The target is a DUF2147 domain-containing protein from Haliscomenobacter.

Target sequence: MKNLLLFAFLLLTSWLAAQNNELSGKWVGVLTQQEGGFRQKYYCELVIQQKGNKITGTTYVSVEKVHAEMAFTGEVNGSVITFKENRIIQYSKLDDMAWCLKWGNLSLRKKGTTWFLEGMWDGQSIYGPCIPGKVFLQKEVPRA

Starting nanobody, numbered sequentially along the chain: EVQLVESGGGLVQAGGSLRLSCVASGIIFDSVLYAWYRQPPGNERDWVATIILDLTAYADSVKGRFTVSRDNAKNTLYLQMNSLEPEDTATYYCWDFSRDIWGQGTLVTVSS

In silico complex, binder last:
Amino acid sequence: MKNLLLFAFLLLTSWLAAQNNELSGKWVGVLTQQEGGFRQKYYCELVIQQKGNKITGTTYVSVEKVHAEMAFTGEVNGSVITFKENRIIQYSKLDDMAWCLKWGNLSLRKKGTTWFLEGMWDGQSIYGPCIPGKVFLQKEVPRA
Amino acid sequence: EVQLVESGGGLVQAGGSLRLSCVASGIIFDSVLYAWYRQPPGNERDWVATIILDLTAYADSVKGRFTVSRDNAKNTLYLQMNSLEPEDTATYYCWDFSRDIWGQGTLVTVSS
Repeated sequence: MKNLLLFAFLLLTSWLAAQNNELSGKWVGVLTQQEGGFRQKYYCELVIQQKGNKITGTTYVSVEKVHAEMAFTGEVNGSVITFKENRIIQYSKLDDMAWCLKWGNLSLRKKGTTWFLEGMWDGQSIYGPCIPGKVFLQKEVPRA
Repeated sequence: EVQLVESGGGLVQAGGSLRLSCVASGIIFDSVLYAWYRQPPGNERDWVATIILDLTAYADSVKGRFTVSRDNAKNTLYLQMNSLEPEDTATYYCWDFSRDIWGQGTLVTVSS
């Protein structure tokens, strides 16, 4: 069950940041998958390049010894971004799995000095619709 | 505006064959994934087949009878349907995953 009141508050506090190209950069965290998926939790990186209300970039998702890197495009509307993977860059896989081409809606929020992207993903594999899940990312701070 | 146009549906007796076509118009035929879905009368859309580059996969109910393919020179996705059964009666839709665009559908009716 989602807490709509919590999301509404977080969306209001992050509107101005989305309009100032704050999305560009590297975001790191986890991607989850509901019960019945190949695994429940994956390491996830999202590299975003923002140009106005448009975003492009790459996702990198890994679990155990396998990974997938995809290209995506998307849009920014207020504090919500939408994304859709539309190209496979590279991957490795185990014999009995298939990677999902993903889409999703992520909400931008700020807590202290740290930016987060959180939301849901859905997808399509070669074998049909994927079991969906959630995305939880934190913006990586560059180191000098 | 971009469009996908399905054709090739119709009435066919059980055991027969049809080839459906899905032609991309006004867009580049470059989606990472194309799929066929079908909607039986009074039911939800069901996945039928997927093609990613040269890789294909099929729903269990059509495996061995249906073949998805693509011809990039003609901007066309195909579904070859053999050994048709009355349960295959549905409106068939093609899907451009990358653009999230569906065709308007082509009706296939399989009589017993």

All structures and binding effects described here are computational predictions, not experimental measurements.

## Variant 1: position 33

Changing the binder's leucine 33 to lysine is predicted to be a large regression from the starting design. This CDR1 leucine rests against the target's Leu101 and Gln124, whereas lysine yields no reliable binding pose. A charge is probably poorly tolerated beside the nonpolar Leu101.

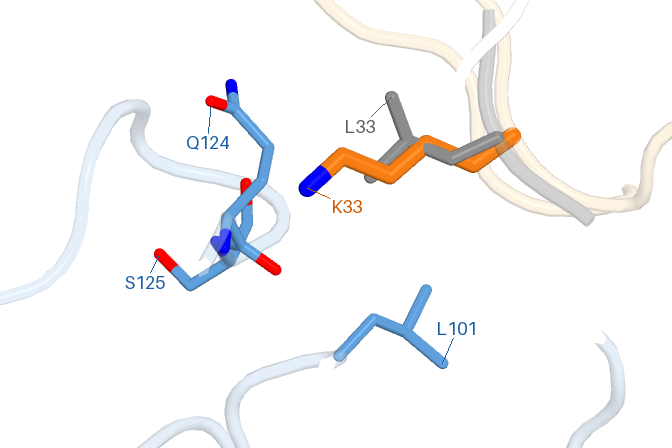
Leucine 33 (gray) to lysine (orange), overlaid on the earlier pose, with target Leu101, Gln124 and Ser125 (blue). Here and below, any dashes link polar atoms that lie close in one sampled model; the text follows the consensus of the predictions, so the two can differ.

## Variant 2: position 55

When introduced into CDR2, leucine 55 to glutamate improves predicted binding. Both side chains only graze the target's Tyr91 and Ile126, so the contacts do not explain the gain. This variant becomes the working design, the best so far and the basis for further substitutions.

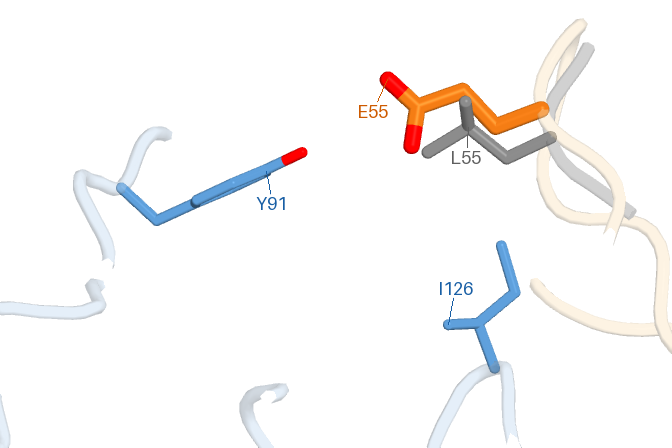
Leucine 55 to glutamate, with target Tyr91 and Ile126.

## Variant 3: position 50

Threonine 50 to isoleucine is computed to be strongly destabilizing for binding. In CDR2, Thr50 lies against the target's loop residue Ile126 and hydrogen-bonds to its backbone. Isoleucine adds bulk and removes the hydroxyl, either of which could explain why the binder can no longer be placed with confidence.

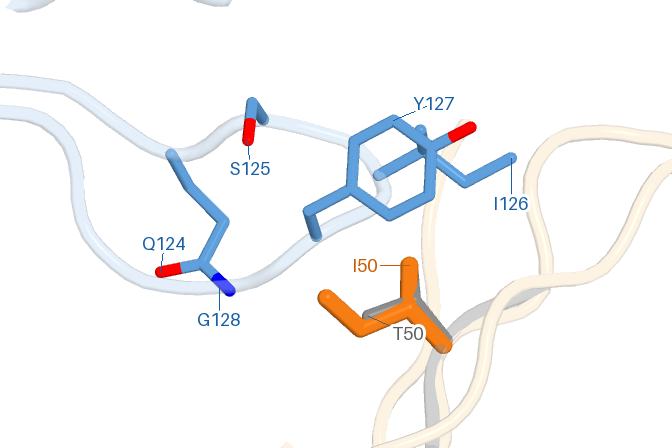
Threonine 50 to isoleucine, overlaid on the earlier pose, with target Gln124 through Gly128.

## Variant 4: position 97

Phenylalanine 97 to tyrosine is a predicted improvement on the working design. Either CDR3 residue contacts the target's Lys84, Leu101, Trp103 and Gln124, and hydrogen-bonds to Lys84 through its own backbone. Tyrosine adds a hydrogen bond to the backbone of target Glu85, suggesting that its hydroxyl finds a partner without disturbing the ring's fit. The binder's Trp47 also gains contact with target Pro129. Tyr97 is carried forward.

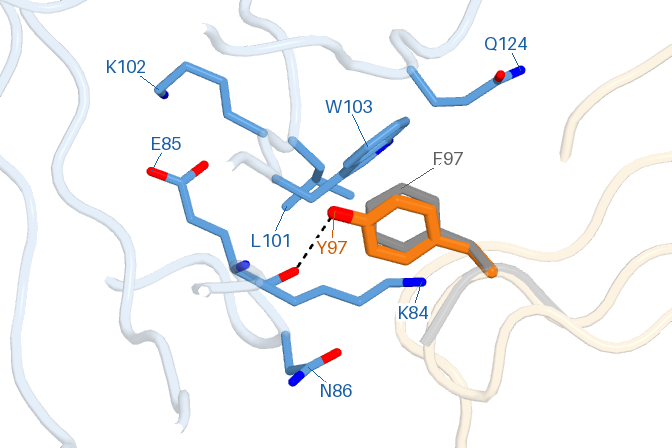
Phenylalanine 97 to tyrosine, with target Lys84, Glu85, Leu101 and Trp103.

## Variant 5: position 100

Introduced into CDR3, aspartate 100 to glutamine impairs modelled binding. Aspartate only brushes the target's Lys84, while glutamine packs against both Lys84 and Trp103. However, the backbone hydrogen bond to Lys84 shifts from the binder's Tyr97 to Ser98, and binder Val32 loses contact with target Ile88. These rearrangements may outweigh the added packing.

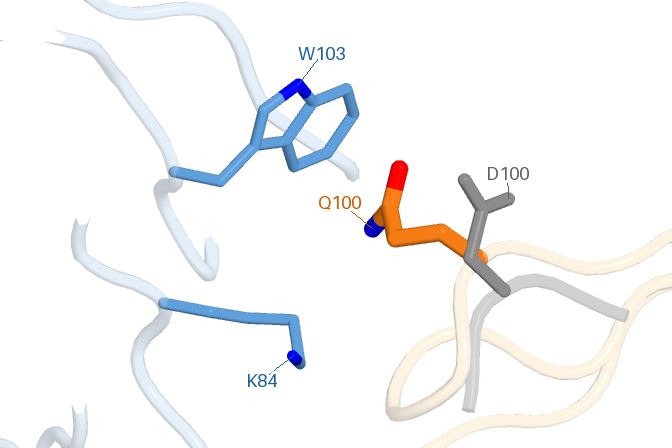
Aspartate 100 to glutamine, with target Lys84 and Trp103.

## Variant 6: positions 57 and 97

Together, alanine 57 to serine and tyrosine 97 to leucine are predicted to destabilize binding severely. In the working design, Ala57 of CDR2 meets the target's Ile126 and Tyr127, while Tyr97 engages the target's strands. The variant has no dependable pose, and this comparison alone cannot apportion the loss.

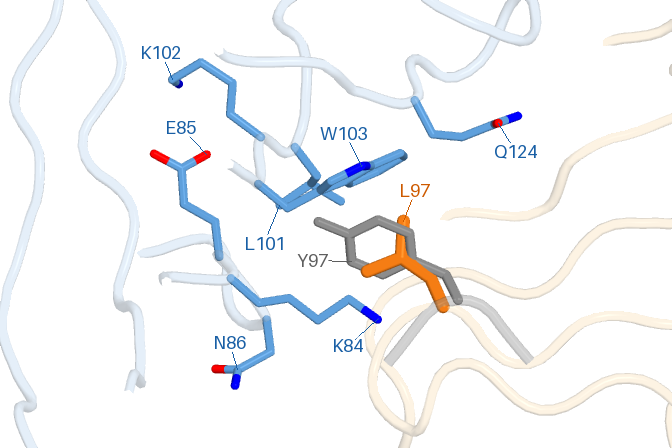
Tyrosine 97 to leucine in the double variant, with target Lys84, Leu101 and Trp103.

## Variant 7: position 97

Tyrosine 97 to leucine alone is a computed regression from the working design. Leucine keeps the backbone hydrogen bond to target Lys84 and still touches Leu101 and Gln124. It loses the packing against Lys84 and Trp103 and the bond to Glu85, suggesting that hydrophobicity cannot replace the reach of the tyrosine ring.

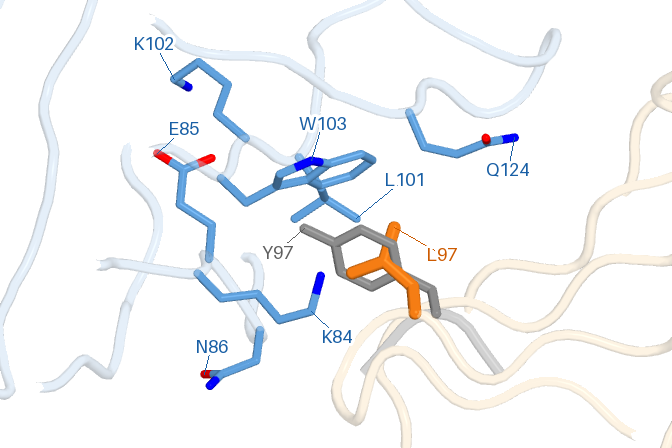
Tyrosine 97 to leucine, with target Glu85, Leu101, Trp103 and Gln124.

## Variant 8: position 57

In this binder, alanine 57 to isoleucine greatly impairs predicted binding. The alanine methyl group sits against the target's Ile126 and Tyr127, and no convincing complex emerges with isoleucine. There is probably too little room beside this loop for a larger, branched side chain.

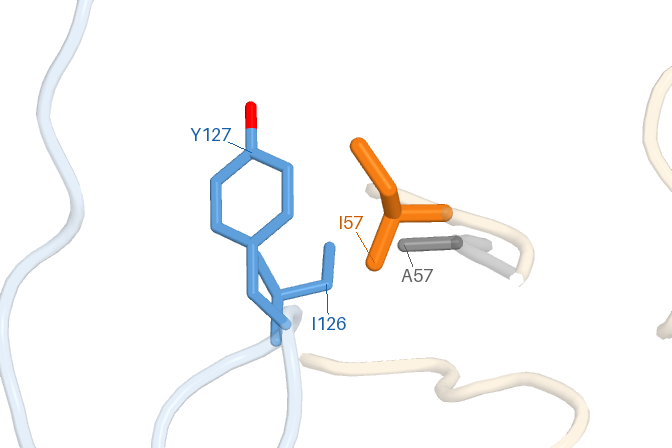
Alanine 57 to isoleucine, with target Ile126 and Tyr127.

## Variant 9: position 33

Leucine 33 to glycine is modelled as strongly destabilizing for binding. Packing against the target's Leu101 and Gln124 disappears, and glycine makes no consistent contact. New interactions elsewhere, including a hydrogen bond from binder Glu55 to target Tyr91, apparently cannot compensate for the missing side chain.

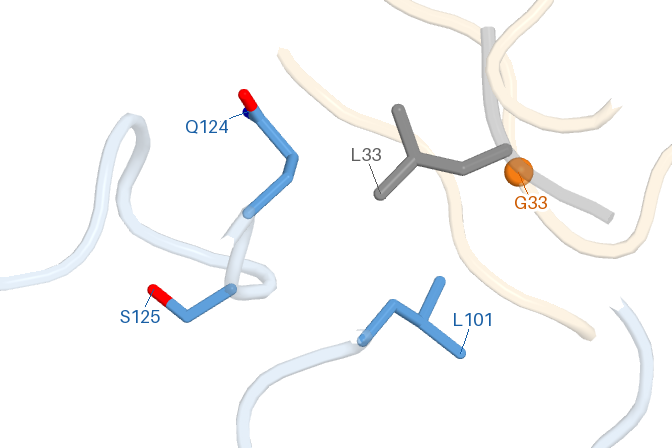
Leucine 33 to glycine, with target Leu101, Gln124 and Ser125.

## Variant 10: position 98

Serine 98 to phenylalanine is a large predicted step back from the working design. This CDR3 serine hydrogen-bonds to the target's Asn86, whereas phenylalanine merely leans against it. A bulky nonpolar ring seems a poor replacement for a small polar partner.

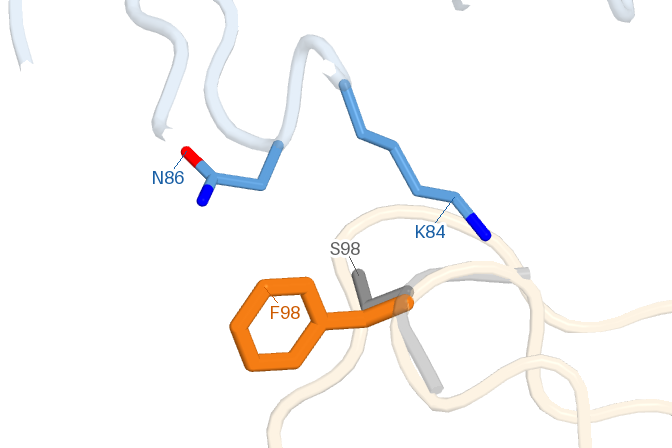
Serine 98 to phenylalanine, with target Lys84 and Asn86.

## Variant 11: position 57

Introduced by itself, alanine 57 to serine weakens computed binding. Serine retains the contacts with target Ile126 and Tyr127, so the cost may lie in burying a hydroxyl against largely nonpolar groups. Each substitution in variant 6 is thus unfavorable alone, though less so than the pair.

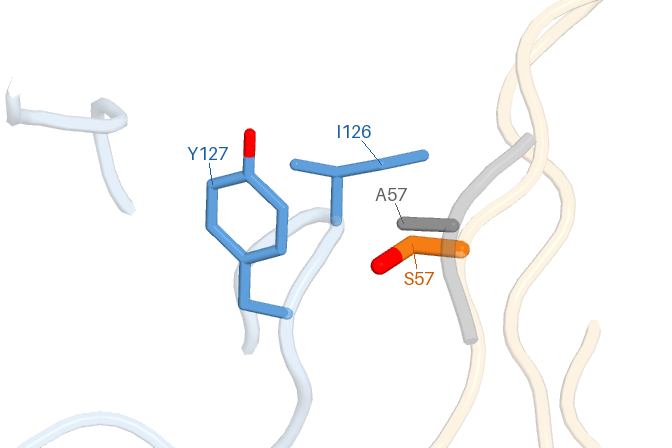
Alanine 57 to serine, with target Ile126 and Tyr127.

## Variant 12: position 98

Serine 98 to arginine is expected to destabilize binding. The hydrogen bond to target Asn86 gives way to glancing contact with Lys84 and Asn86, and binder Trp47 loses its packing against target Pro129. Arginine may be too long, and its positive charge ill suited to the nearby lysine.

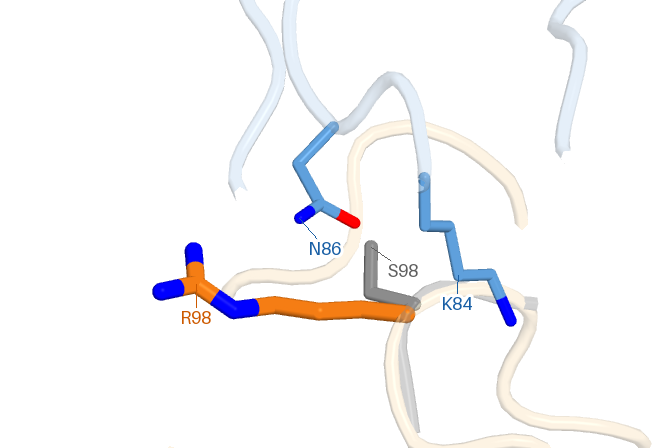
Serine 98 to arginine, with target Lys84 and Asn86.

## Variant 13: position 52

Isoleucine 52 to glutamate is predicted to improve on the working design. This CDR2 position keeps its contact with target Ile126 and now also reaches Ile88. Glutamate's methylene groups may pack against both isoleucines while its charged tip remains solvated. Glu52 is retained alongside Glu55 and Tyr97.

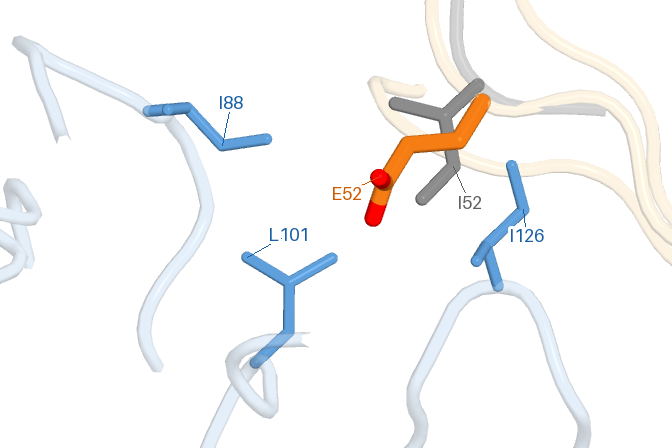
Isoleucine 52 to glutamate, with target Ile88, Leu101 and Ile126.

## Variant 14: position 97

When made in the working design, tyrosine 97 to isoleucine sharply impairs predicted binding. The resulting pose is too uncertain to assign contacts. Isoleucine branches near the backbone and probably cannot reproduce the ring's packing against target Lys84 and Trp103, or the hydrogen bond to Glu85.

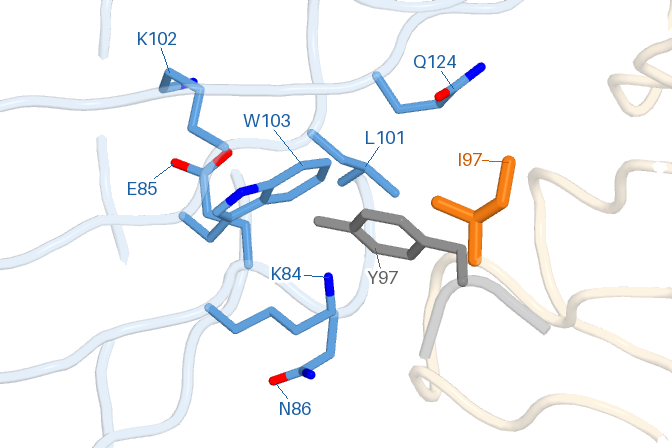
Tyrosine 97 to isoleucine, with target Lys84, Glu85 and Trp103.

## Variant 15: position 97

Tyrosine 97 to alanine is computed to be highly destabilizing for binding, and gives no well-defined complex. A methyl group presumably leaves empty much of the space that tyrosine fills among the target's Lys84, Leu101, Trp103 and Gln124.

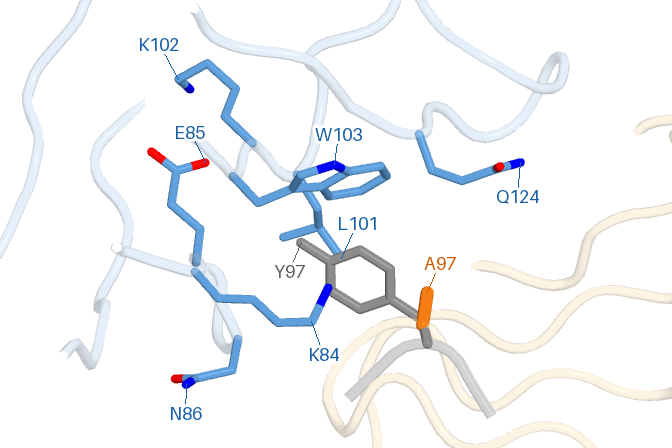
Tyrosine 97 to alanine, with target Lys84, Leu101, Trp103 and Gln124.

## Variant 16: position 33

Leucine 33 to serine is a major predicted regression from the working design, with no trustworthy pose. Together with the lysine and glycine results, this suggests that the surface formed by target Leu101 and Gln124 needs both the bulk and the nonpolar character of leucine.

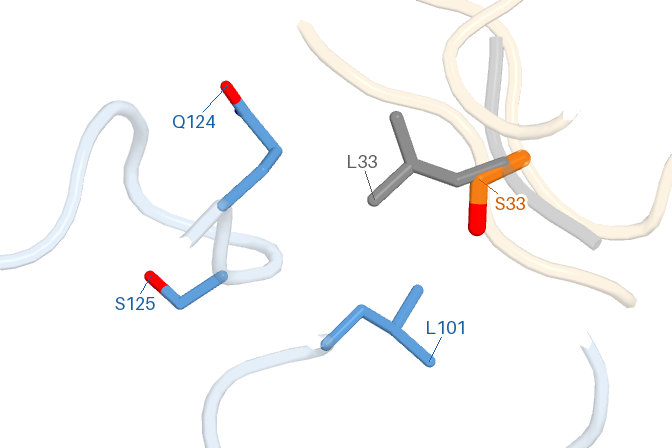
Leucine 33 to serine, overlaid on the earlier pose, with target Leu101, Gln124 and Ser125.

## Variant 17: positions 32 and 97

Introduced together, valine 32 to asparagine and tyrosine 97 to arginine greatly weaken modelled binding and leave the binder's placement unresolved. Beforehand, Val32 of CDR1 contacts the target's Asn86, Ile88 and Leu101, the last shared with Tyr97. Polar and charged groups may suit this partly hydrophobic patch poorly, but neither substitution is tested alone.

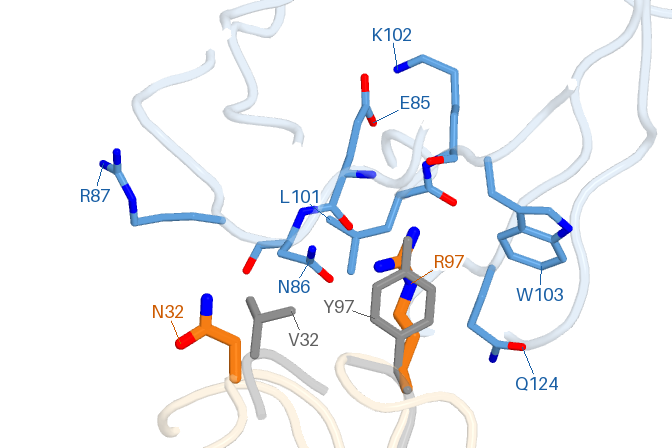
Valine 32 to asparagine and tyrosine 97 to arginine, overlaid on the earlier pose, with target Asn86, Leu101 and Trp103.

## Variant 18: positions 53 and 98

Leucine 53 to tyrosine combined with serine 98 to asparagine is predicted to stabilize binding. In CDR2, Leu53 scarcely reaches target Ile88, whereas tyrosine rests against it and hydrogen-bonds to its backbone. Ser98 by now only skims target Lys84 and Asn86, while asparagine packs against Asn86 and hydrogen-bonds to its backbone. Either substitution or both could supply the gain, and both are kept.

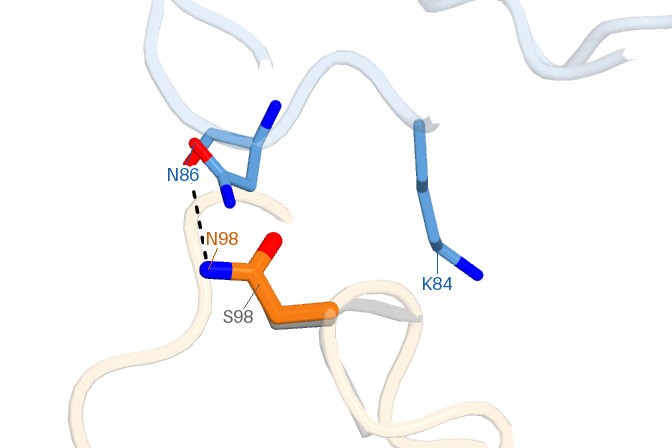
Serine 98 to asparagine, with target Lys84 and Asn86.

## The resulting design and the target's preferences

Variant 18 is the best design overall, carrying Glu52, Tyr53, Glu55, Tyr97 and Asn98. Its interface is modelled with confidence, and its predicted binding is far better than that of the starting nanobody.

Final sequence: EVQLVESGGGLVQAGGSLRLSCVASGIIFDSVLYAWYRQPPGNERDWVATIEYDETAYADSVKGRFTVSRDNAKNTLYLQMNSLEPEDTATYYCWDYNRDIWGQGTLVTVSS

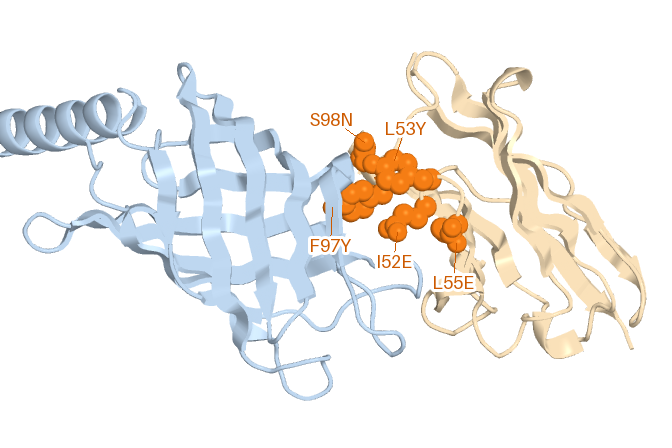
The final complex, with the target pale blue, the binder pale orange and the substituted side chains as orange spheres.

The predictions favor a binder that combines close packing with hydrogen bonds to the target's backbone. Around target Leu101 and Gln124, they favor the binder's nonpolar Leu33 and an aromatic residue at 97, preferably tyrosine. Along the target's Ile126 loop, they favor hydrogen-bonding Thr50 and small, nonpolar Ala57. The binder's Val32, Tyr37, Trp47 and Trp95 also form the interface, although none is varied alone.

Glutamate is preferred at binder positions 52 and 55, and Tyr53 and Asn98 are favored as a pair that bonds to the target strand at Ile88 and Asn86. On the binder, the predictions argue against shrinking or charging position 33, removing the ring at 97, placing isoleucine at 50, adding bulk or polarity at 57, using large side chains at 98, and exchanging Asp100 for glutamine.